The binder covers a mostly helical surface of its target, an HEPN domain-containing protein from Alphaproteobacteria. The surface is rich in tyrosine, with small hydrophobic residues between the rings and charged residues at the edges. The binder is a nanobody, a single antibody domain that meets its target mainly through three loops, CDR1, CDR2 and CDR3. All the structures here are computed, and every gain or loss in binding is a prediction, not a laboratory result; whether any of these designs really binds is unknown.

Target: MAFEREIHAVGHHLQTQVHGLAEGQKDAYARSAFNRYYYSVFLKSRELFRALNPSWSKTPHADYPLILRGDVRKQLKKGWTRARKGGDGQLMRDAEAALRAVEALSGLLEKAYAIRVVADYEPEEVVDFSGGDRFSLKEVEITSAHAWRSQCDTFCSEIHSVWIQVNV
Starting nanobody: QVQLQESGGGLVQAGGSLRLSCVASGRSISGDLMVWFRQAPGKERKFVAAIIATLTIYAESVKGRFTISRDNAKNTVHLQMNSLKPEDTAVYYCHSEDWDTREHYWGKGTQVTVSS

The predicted pose of the binder on its target:
Amino acid sequence: MAFEREIHAVGHHLQTQVHGLAEGQKDAYARSAFNRYYYSVFLKSRELFRALNPSWSKTPHADYPLILRGDVRKQLKKGWTRARKGGDGQLMRDAEAALRAVEALSGLLEKAYAIRVVADYEPEEVVDFSGGDRFSLKEVEITSAHAWRSQCDTFCSEIHSVWIQVNV
Amino acid sequence: QVQLQESGGGLVQAGGSLRLSCVASGRSISGDLMVWFRQAPGKERKFVAAIIATLTIYAESVKGRFTISRDNAKNTVHLQMNSLKPEDTAVYYCHSEDWDTREHYWGKGTQVTVSS
Repeated sequence: MAFEREIHAVGHHLQTQVHGLAEGQKDAYARSAFNRYYYSVFLKSRELFRALNPSWSKTPHADYPLILRGDVRKQLKKGWTRARKGGDGQLMRDAEAALRAVEALSGLLEKAYAIRVVADYEPEEVVDFSGGDRFSLKEVEITSAHAWRSQCDTFCSEIHSVWIQVNV
Repeated sequence: QVQLQESGGGLVQAGGSLRLSCVASGRSISGDLMVWFRQAPGKERKFVAAIIATLTIYAESVKGRFTISRDNAKNTVHLQMNSLKPEDTAVYYCHSEDWDTREHYWGKGTQVTVSS
């Protein structure tokens, strides 16, 4: 199992333990679950960046949305343009999906980083346990954070598969 | 490895403004998570604001009144504090989290006193 999947599994374990804990422990476990889900998607995204350009693996992870919306998007757009001019309908459709994935991944990473900062640094933002066995922090549902790894994996695959066709 | 020095604190009347600065030395903080905390006498240290890249986050109690900003050319983070209230009276601490090592660094703090 890849390390990012192990980290995700730890996050999920923490998530499932929350409802059985004493009140003081609930908050710590909930915040830790958000933190693990953030770290899982950071690790997956770093693997993508290393594959796209090894020099990007040393980039602060908060800057990943900037690289995605900048250099990555630019190269994918060039690829789309060549596919359109060359009549390659499949590559054109794949590049369109990859461009959507760039924006979706950028937004996911921004949200994940923001909630990690709240979880680690802002104890006054209270975790909301009123949703039964669900909970949220700063209006981010734990079930949404749980889904980040799978979403990130899909976006990374869509971006990478087009990247290797349009760059050397 | 990084040393942080806060300045700009002082005594101000309620409704007034102050601008805090945190100058870093020893290395660049441009990639770091930079945070302001504050600690009132006898209270726990509390989060005020954070900045990383273009992302800013504020405690609800200061949202709309305080603005965190970064000047990478001067290796400095600022906290502009407007519409100050007596409840804002505290020692304000600058904090950095190294983006690479995840190590934490603290400044010595600067006193802010808001008189009614």

Residues are numbered sequentially along each chain, not by an antibody scheme. In the starting model, the binder's CDR1 and framework residues Leu33, Val35, Phe37 and Phe47 gather around the target's Tyr121. CDR2 lays Ile52, Leu55 and Ile57 along target residues Ala62, Tyr113, Ala114 and Val117. In CDR3, Glu97 forms a salt bridge with the target's Arg116 and a hydrogen bond with Tyr121, while Trp99 lies against Lys58, Thr59 and Pro60. Each step below changes the parent, the best design so far, and only a step that ranks above the parent replaces it.

Q: Position 53 is in CDR2, near the start of a target helix. What does Ala53Tyr do?

A: Predicted affinity is much lower, and the parent stays. The parent's Ala53 only grazes the target's Ala62 and Asp63. With Tyr53 the model finds no placement it can trust, so there are no new contacts to read. A likely reason is size: a large ring replaces a single methyl group close to the target.

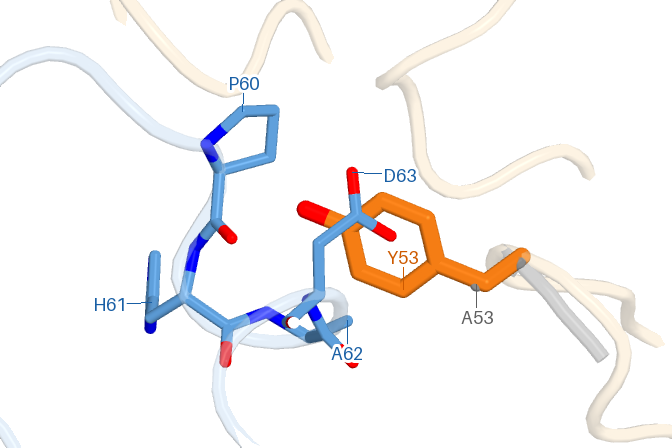
Close-up of Ala53Tyr laid onto the earlier design's pose, with the old side chain in gray, the new one in orange and target residues Pro60, His61, Ala62 and Asp63 in blue. Throughout, dashed lines are the polar contacts of just the one model drawn; a bond that most other predictions lack is treated as absent in the text.

Q: The next step pairs Tyr58His, at the end of CDR2, with Glu97Gln in CDR3. How does the pair compare with the parent?

A: The pair is strongly disfavored by the calculation, so neither substitution is kept. Tyr58 makes only light contact with the target's Glu122 and Lys138, whereas Glu97 holds the salt bridge to Arg116 and the hydrogen bond to Tyr121. The new complex has no reliable pose. Glutamine has no charge and cannot form that salt bridge, which may be part of the cause, but the two changes are not tested apart.

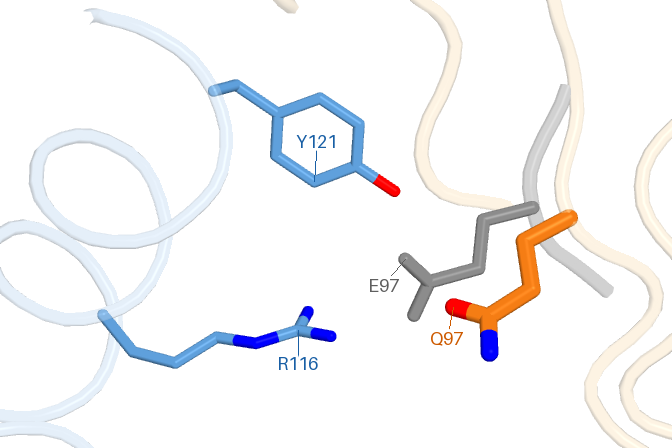
Close-up of Glu97Gln laid onto the earlier design's pose, with target residues Arg116 and Tyr121.

Q: Ile52Leu, in CDR2, swaps one hydrophobic side chain for another of the same size. Does the exchange matter?

A: It is predicted to destabilize the complex, and Ile52 remains. In the parent, Ile52 rests against the target's Ala62 and Tyr113; for Leu52 the pose is too uncertain to interpret. Since size and polarity hardly change, the difference in branching may matter here, but the contacts cannot confirm it.

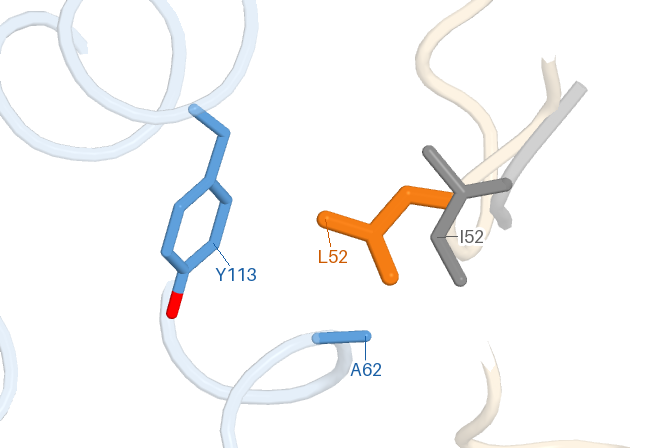
Close-up of Ile52Leu, with target residues Ala62 and Tyr113.

Q: Arg102, in CDR3, sits near the target's Arg116, a pairing of like charges. What follows from Arg102Gly?

A: Predicted affinity drops sharply, and the parent is unchanged. Removing a positive charge from beside another might be expected to help, yet the model loses its confident pose altogether. The contacts do not explain this. The step does show that a like-charge neighbor, taken alone, is a poor guide to which residue can be spared.

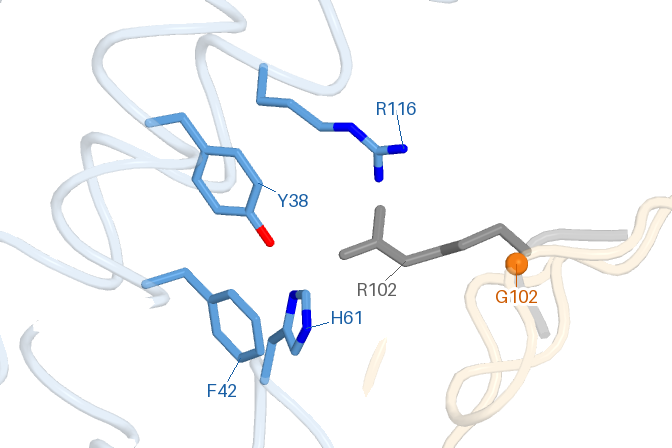
Close-up of Arg102Gly, with target residues Tyr38, Phe42, His61 and Arg116.

Q: Now two CDR2 positions change together, Ala53Ser and Tyr58Met. Is the result above or below the parent?

A: Above: the calculation favors the pair, and both substitutions carry forward. Ser53 now packs against the target's Ala62 and hydrogen-bonds to Asp63, where Ala53 made only slight contact. Met58 has no lasting contact with the target, and the binder's Phe47 gains packing on Val117. A small polar side chain suits a spot beside an aspartate, a plausible source of the gain, though the share owed to Met58 is unknown.

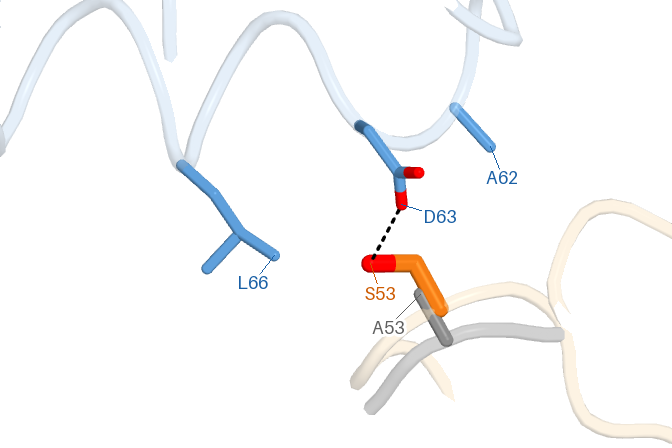
Close-up of Ala53Ser, with target residues Ala62, Asp63 and Leu66.

Q: Gly31, in CDR1, has no side chain and lies close to the target's Pro60. What does Gly31Asn bring?

A: Lower predicted affinity, so glycine stays. Asn31 does pack on Pro60, more than Gly31 managed, but the binder's Trp99 loses its contact with Thr59. The added side chain may be crowding its neighbor in this corner, making the new contact a poor trade.

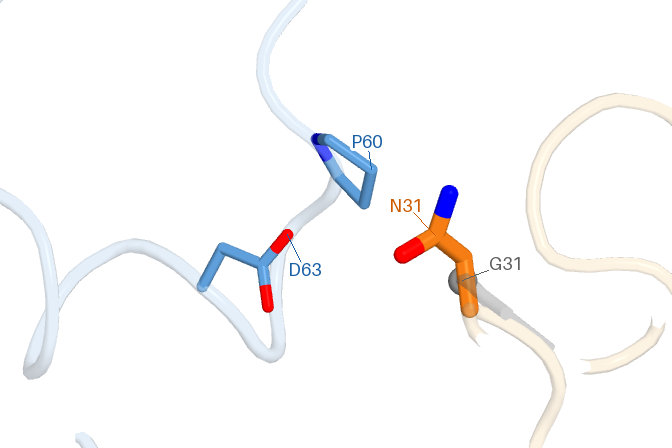
Close-up of Gly31Asn, with target residues Pro60 and Asp63.

Q: Ala59Gln, just after CDR2, is combined with Trp99Val in CDR3. How does this fare?

A: The pair is predicted to destabilize the complex severely, and the parent keeps both original residues. Gln59 touches the target's Glu122 as lightly as Ala59 did. At position 99 the change is larger: Trp99 packs on Thr59 and Pro60, while Val99 just brushes His61 and Tyr113. Valine offers far less surface than tryptophan, which probably contributes, though the substitutions were made together.

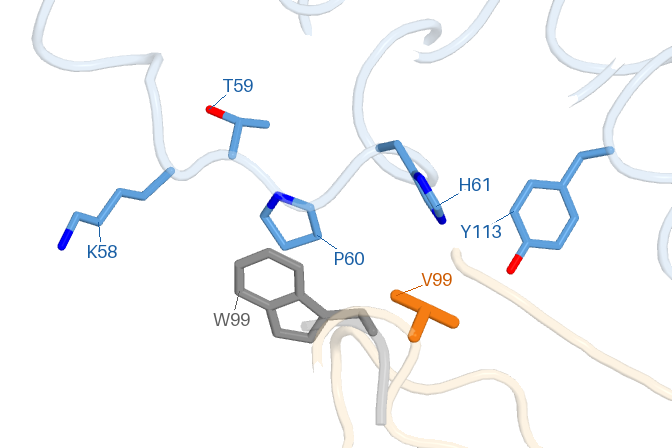
Close-up of Trp99Val, with target residues Lys58, Thr59, Pro60, His61 and Tyr113.

Q: Two neighbors in CDR2 both become aromatic, Ile52Phe and Ser53Tyr. Can the surface take them?

A: Apparently not, as predicted affinity is much lower and the parent stands. Ile52 had packed on the target's Ala62 and Tyr113, and Ser53 had packed on Ala62 and bonded to Asp63. With both rings in place, no dependable pose emerges. Excess bulk is a reasonable inference, since tyrosine at position 53 also did badly alone, but the part played by Phe52 cannot be separated.

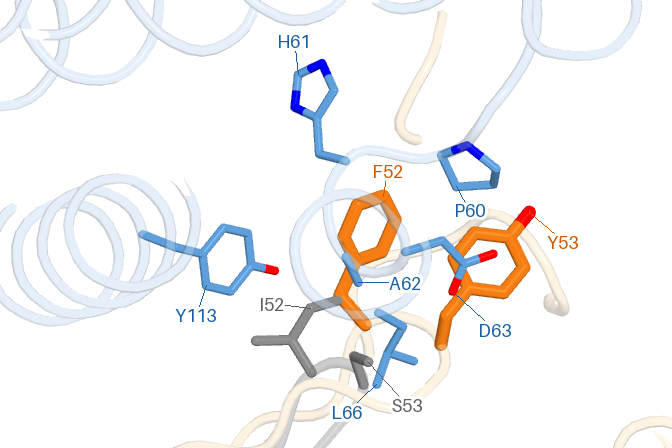
Close-up of Ile52Phe and Ser53Tyr, with target residues Pro60, His61, Ala62, Asp63, Leu66 and Tyr113.

Q: Trp99Phe keeps an aromatic ring in CDR3 but makes it smaller. Which ring is preferred?

A: Phenylalanine is favored by the calculation, and it joins the parent. Trp99 lay on Thr59 and Pro60; Phe99 packs instead among the target's Tyr38, His61, Ala62, Tyr113 and Arg116. The binder's Asp100 now hydrogen-bonds to His61 and to its backbone. There are costs: Ile52 loses Tyr113, Ser53 loses its packing on Ala62, and Arg102 comes near a second positive charge, Arg36. The smaller ring seems to fit among these residues where the larger one did not.

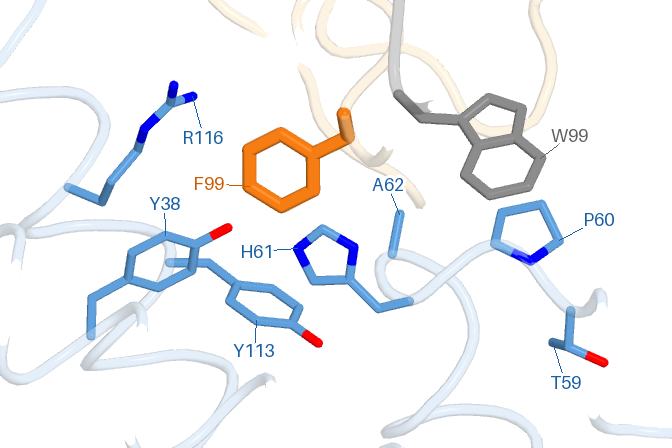
Close-up of Trp99Phe, with target residues Tyr38, Thr59, Pro60, His61, Ala62, Tyr113 and Arg116.

Q: Leu55, in CDR2, packs on the target's Glu110 and Ala114. What if the side chain grows, as in Leu55Phe?

A: The complex is predicted to be much less stable, and Leu55 is retained. Phe55 touches the same two residues, and nearby Ile52 and Ser53 even regain packing on Tyr113 and Ala62. Against that, Asp100 loses its hydrogen bond to the His61 backbone. The larger ring may push the loop slightly out of place, but the contacts alone do not account for so large a fall.

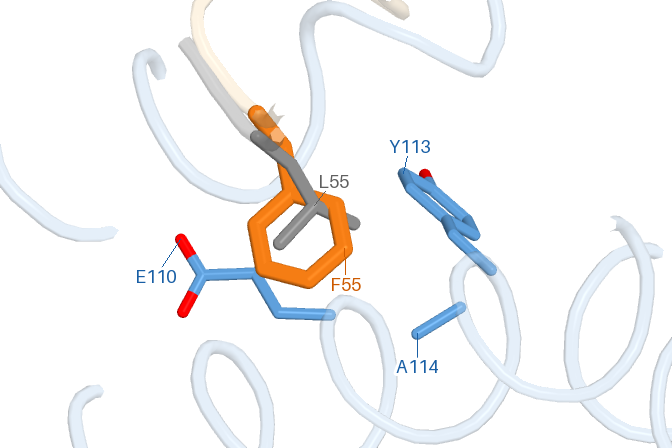
Close-up of Leu55Phe, with target residues Glu110, Tyr113 and Ala114.

Q: In the current parent, Ser53 makes only light contact with Ala62, Asp63 and Leu66. Is it dispensable, as Ser53Gly would test?

A: It seems not: this step is disfavored by the calculation, and serine stays. Gly53 retains only a faint touch on Ala62. Farther off, Phe99 loses its packing on Ala62 and Asp100 its bond to the His61 backbone. Glycine has no side chain to offer the target, and the losses in CDR3 suggest that the two loops depend on each other.

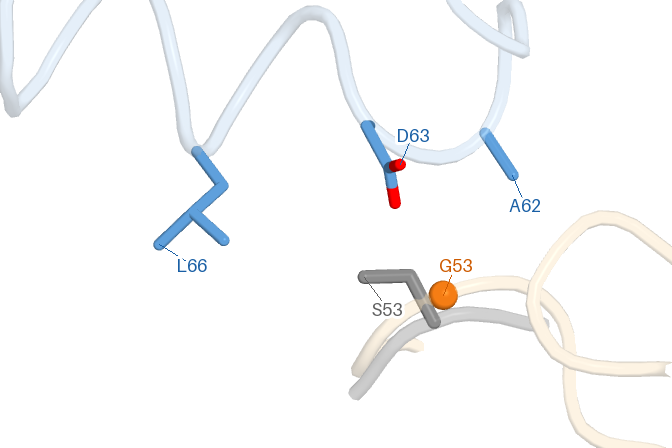
Close-up of Ser53Gly, with target residues Ala62, Asp63 and Leu66.

Q: Ile57, in CDR2, packs on the target's Val117, with acidic residues not far away. Can Ile57Arg exploit them?

A: It does reach them, yet predicted affinity is far lower, and isoleucine remains. Arg57 forms salt bridges with Glu122 and Glu125 and packs on Val118 and Glu122, but it gives up Val117 and sits near the positive Lys138. Phe99 and Asp100 also lose contacts, with Ala62 and the His61 backbone. A charged side chain is probably a poor replacement for a hydrophobic one here, even with new salt bridges.

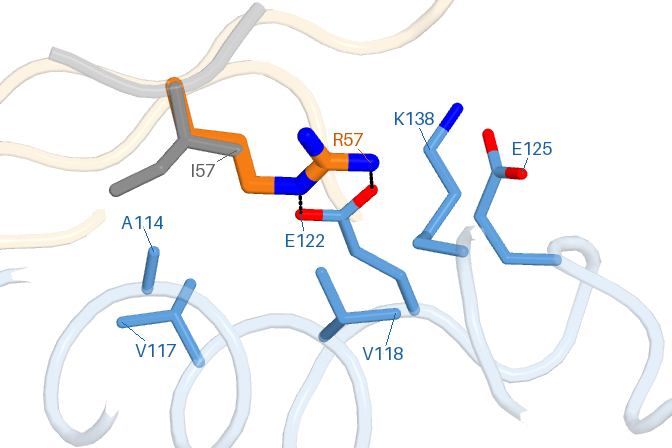
Close-up of Ile57Arg, with target residues Ala114, Val117, Val118, Glu122, Glu125 and Lys138.

Q: Phe99Tyr adds a single hydroxyl group to the CDR3 ring. How much can that change?

A: A great deal, in this model: the step is strongly disfavored, and Phe99 stays. Tyr99 leaves the cluster of Tyr38, His61, Ala62, Tyr113 and Arg116 and packs on Pro60 alone. Both of Asp100's hydrogen bonds to His61 vanish, while Ser53 regains Ala62 and Asp63. The added polar group may be unwelcome in the spot that the plain ring fills.

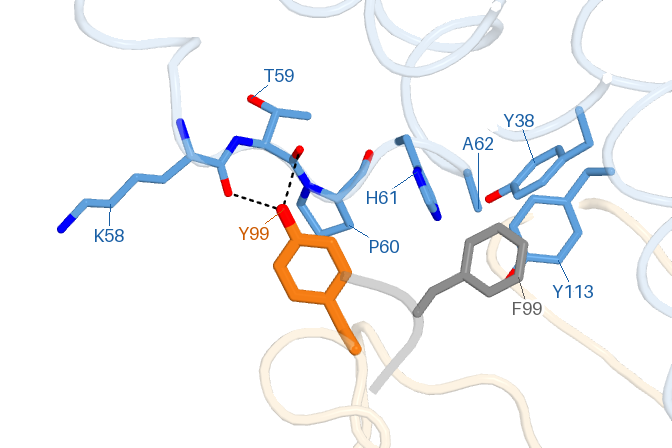
Close-up of Phe99Tyr, with target residues Tyr38, Lys58, Thr59, Pro60, His61, Ala62 and Tyr113.

Q: Two adjacent CDR3 residues change at once, Phe99Met and Asp100Gly. What becomes of the loop's grip?

A: Predicted affinity is much lower than the parent's, and neither substitution is adopted. Met99 packs only on the target's His61, and Gly100 has no steady contact, so both of Asp100's hydrogen bonds are gone. Val35 also loses Tyr121. Glycine cannot supply the lost side-chain bonds, but how the damage divides between the two positions is not known.

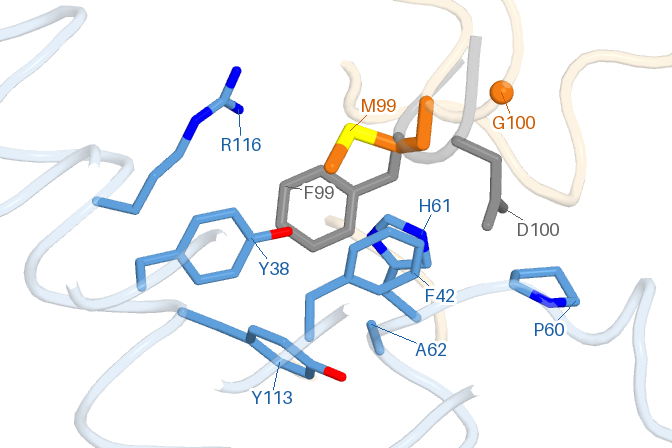
Close-up of Phe99Met and Asp100Gly, with target residues Tyr38, Phe42, Pro60, His61, Ala62, Tyr113 and Arg116.

Q: Would a branched, non-aromatic side chain serve at this position, as in Phe99Ile?

A: Less well, since the calculation puts it below the parent, which is kept. Ile99 holds on to His61 but loses Tyr38, Ala62, Tyr113 and Arg116. Asp100 gives up its bond to the His61 backbone, and Val35 its packing on Tyr121. Being hydrophobic is evidently not enough; isoleucine lacks the flat ring that covers several neighbors at once.

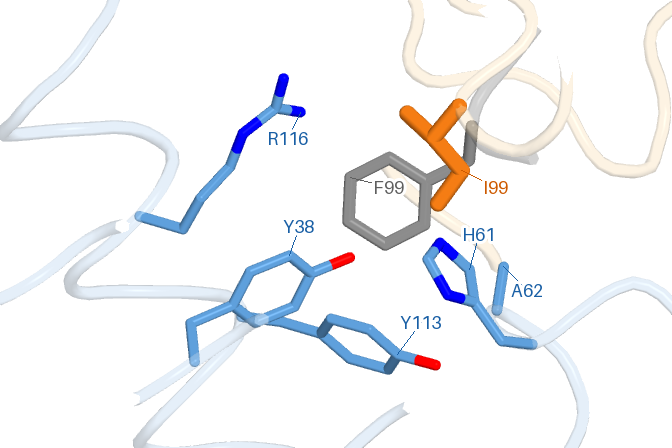
Close-up of Phe99Ile, with target residues Tyr38, His61, Ala62, Tyr113 and Arg116.

Q: Back in CDR2, Leu55Val trims the side chain that faces Glu110 and Ala114. Does the smaller residue help or hurt?

A: It helps: the substitution is predicted to stabilize the complex, and Val55 enters the parent. Val55 keeps the contacts with Glu110 and Ala114. Beside it, Ser53 gains packing on Ala62 and Tyr113 and a hydrogen bond from its side chain to the Ala62 backbone, while Phe99 loses Ala62. The slimmer side chain may let the loop settle closer, which agrees with the poor result for phenylalanine here.

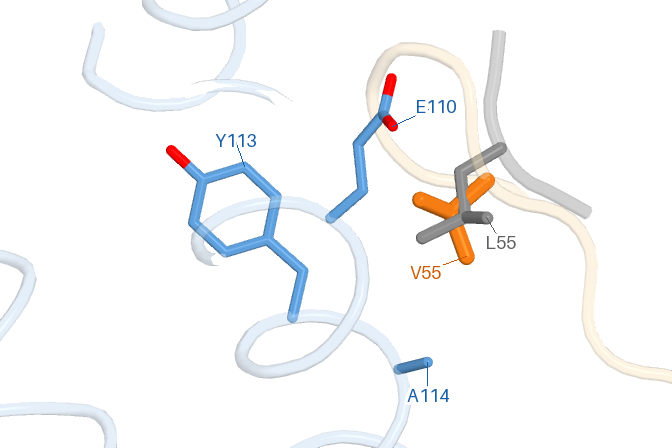
Close-up of Leu55Val, with target residues Glu110, Tyr113 and Ala114.

Q: Phe99Trp restores the original tryptophan, now in an altered CDR2 setting. Does it regain its place?

A: No, predicted affinity is lower, and Phe99 is kept. Trp99 returns to Thr59 and Pro60, leaving Tyr38, His61, Tyr113 and Arg116. Ser53 loses Tyr113, Thr54 its hydrogen bond to Glu110, and Asp100 its bond to the His61 backbone. As before, the larger ring seems too big for the site that phenylalanine occupies.

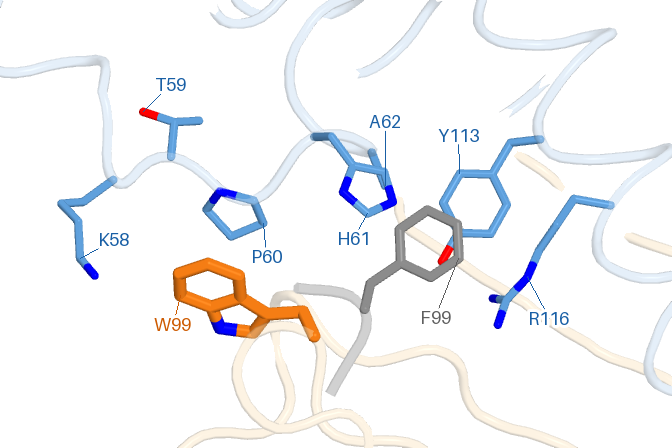
Close-up of Phe99Trp, with target residues Lys58, Thr59, Pro60, His61, Ala62, Tyr113 and Arg116.

The best design overall is therefore the parent that took in Leu55Val. It differs from the starting nanobody by Ala53Ser, Leu55Val, Tyr58Met and Trp99Phe, and its predicted affinity is much higher than the starting design's.

Final nanobody: QVQLQESGGGLVQAGGSLRLSCVASGRSISGDLMVWFRQAPGKERKFVAAIISTVTIMAESVKGRFTISRDNAKNTVHLQMNSLKPEDTAVYYCHSEDFDTREHYWGKGTQVTVSS

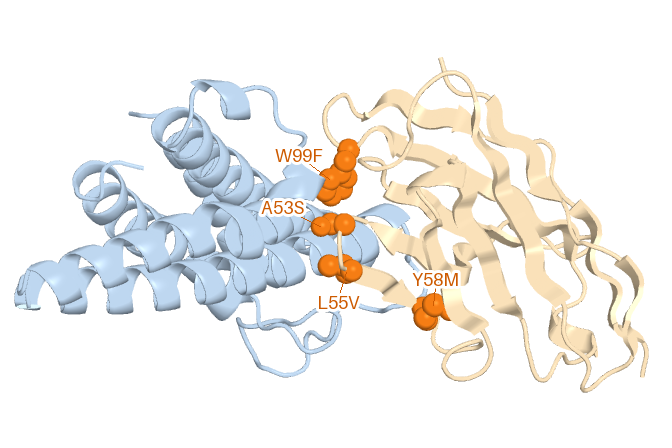
The whole final complex, with the target in pale blue, the binder in pale orange and the side chains that differ from the start as orange spheres.

Q: What, then, does this target want from a binder?

A: The predictions favor a plain aromatic ring at position 99, set among the target's Tyr38, His61, Tyr113 and Arg116. Phenylalanine outranks tryptophan, tyrosine and isoleucine there; methionine was tried only alongside Asp100Gly. Next to it, an acidic Asp100 bonding to His61 looks worth keeping, though it was never changed alone.

In CDR2, the predictions favor compact side chains. Position 53 suits a small polar residue: serine outranks glycine, and tyrosine fails in both trials, although serine's own arrival came with Tyr58Met. Position 55 prefers valine to leucine, and leucine to phenylalanine. Positions 52 and 57 are best left as isoleucine, facing Ala62 and the Ala114 and Val117 stretch; arginine at 57 gains salt bridges and still loses badly.

Glu97, paired with Arg116 and Tyr121, is sensible to preserve, though its loss was tested only together with another change. Arg102 should stay despite its positive neighbors, for reasons the contacts do not show, and Gly31 is better left bare. What to avoid is extra bulk in CDR2, polar additions to the ring at position 99, and any new contact bought by disturbing the CDR3 residues around His61.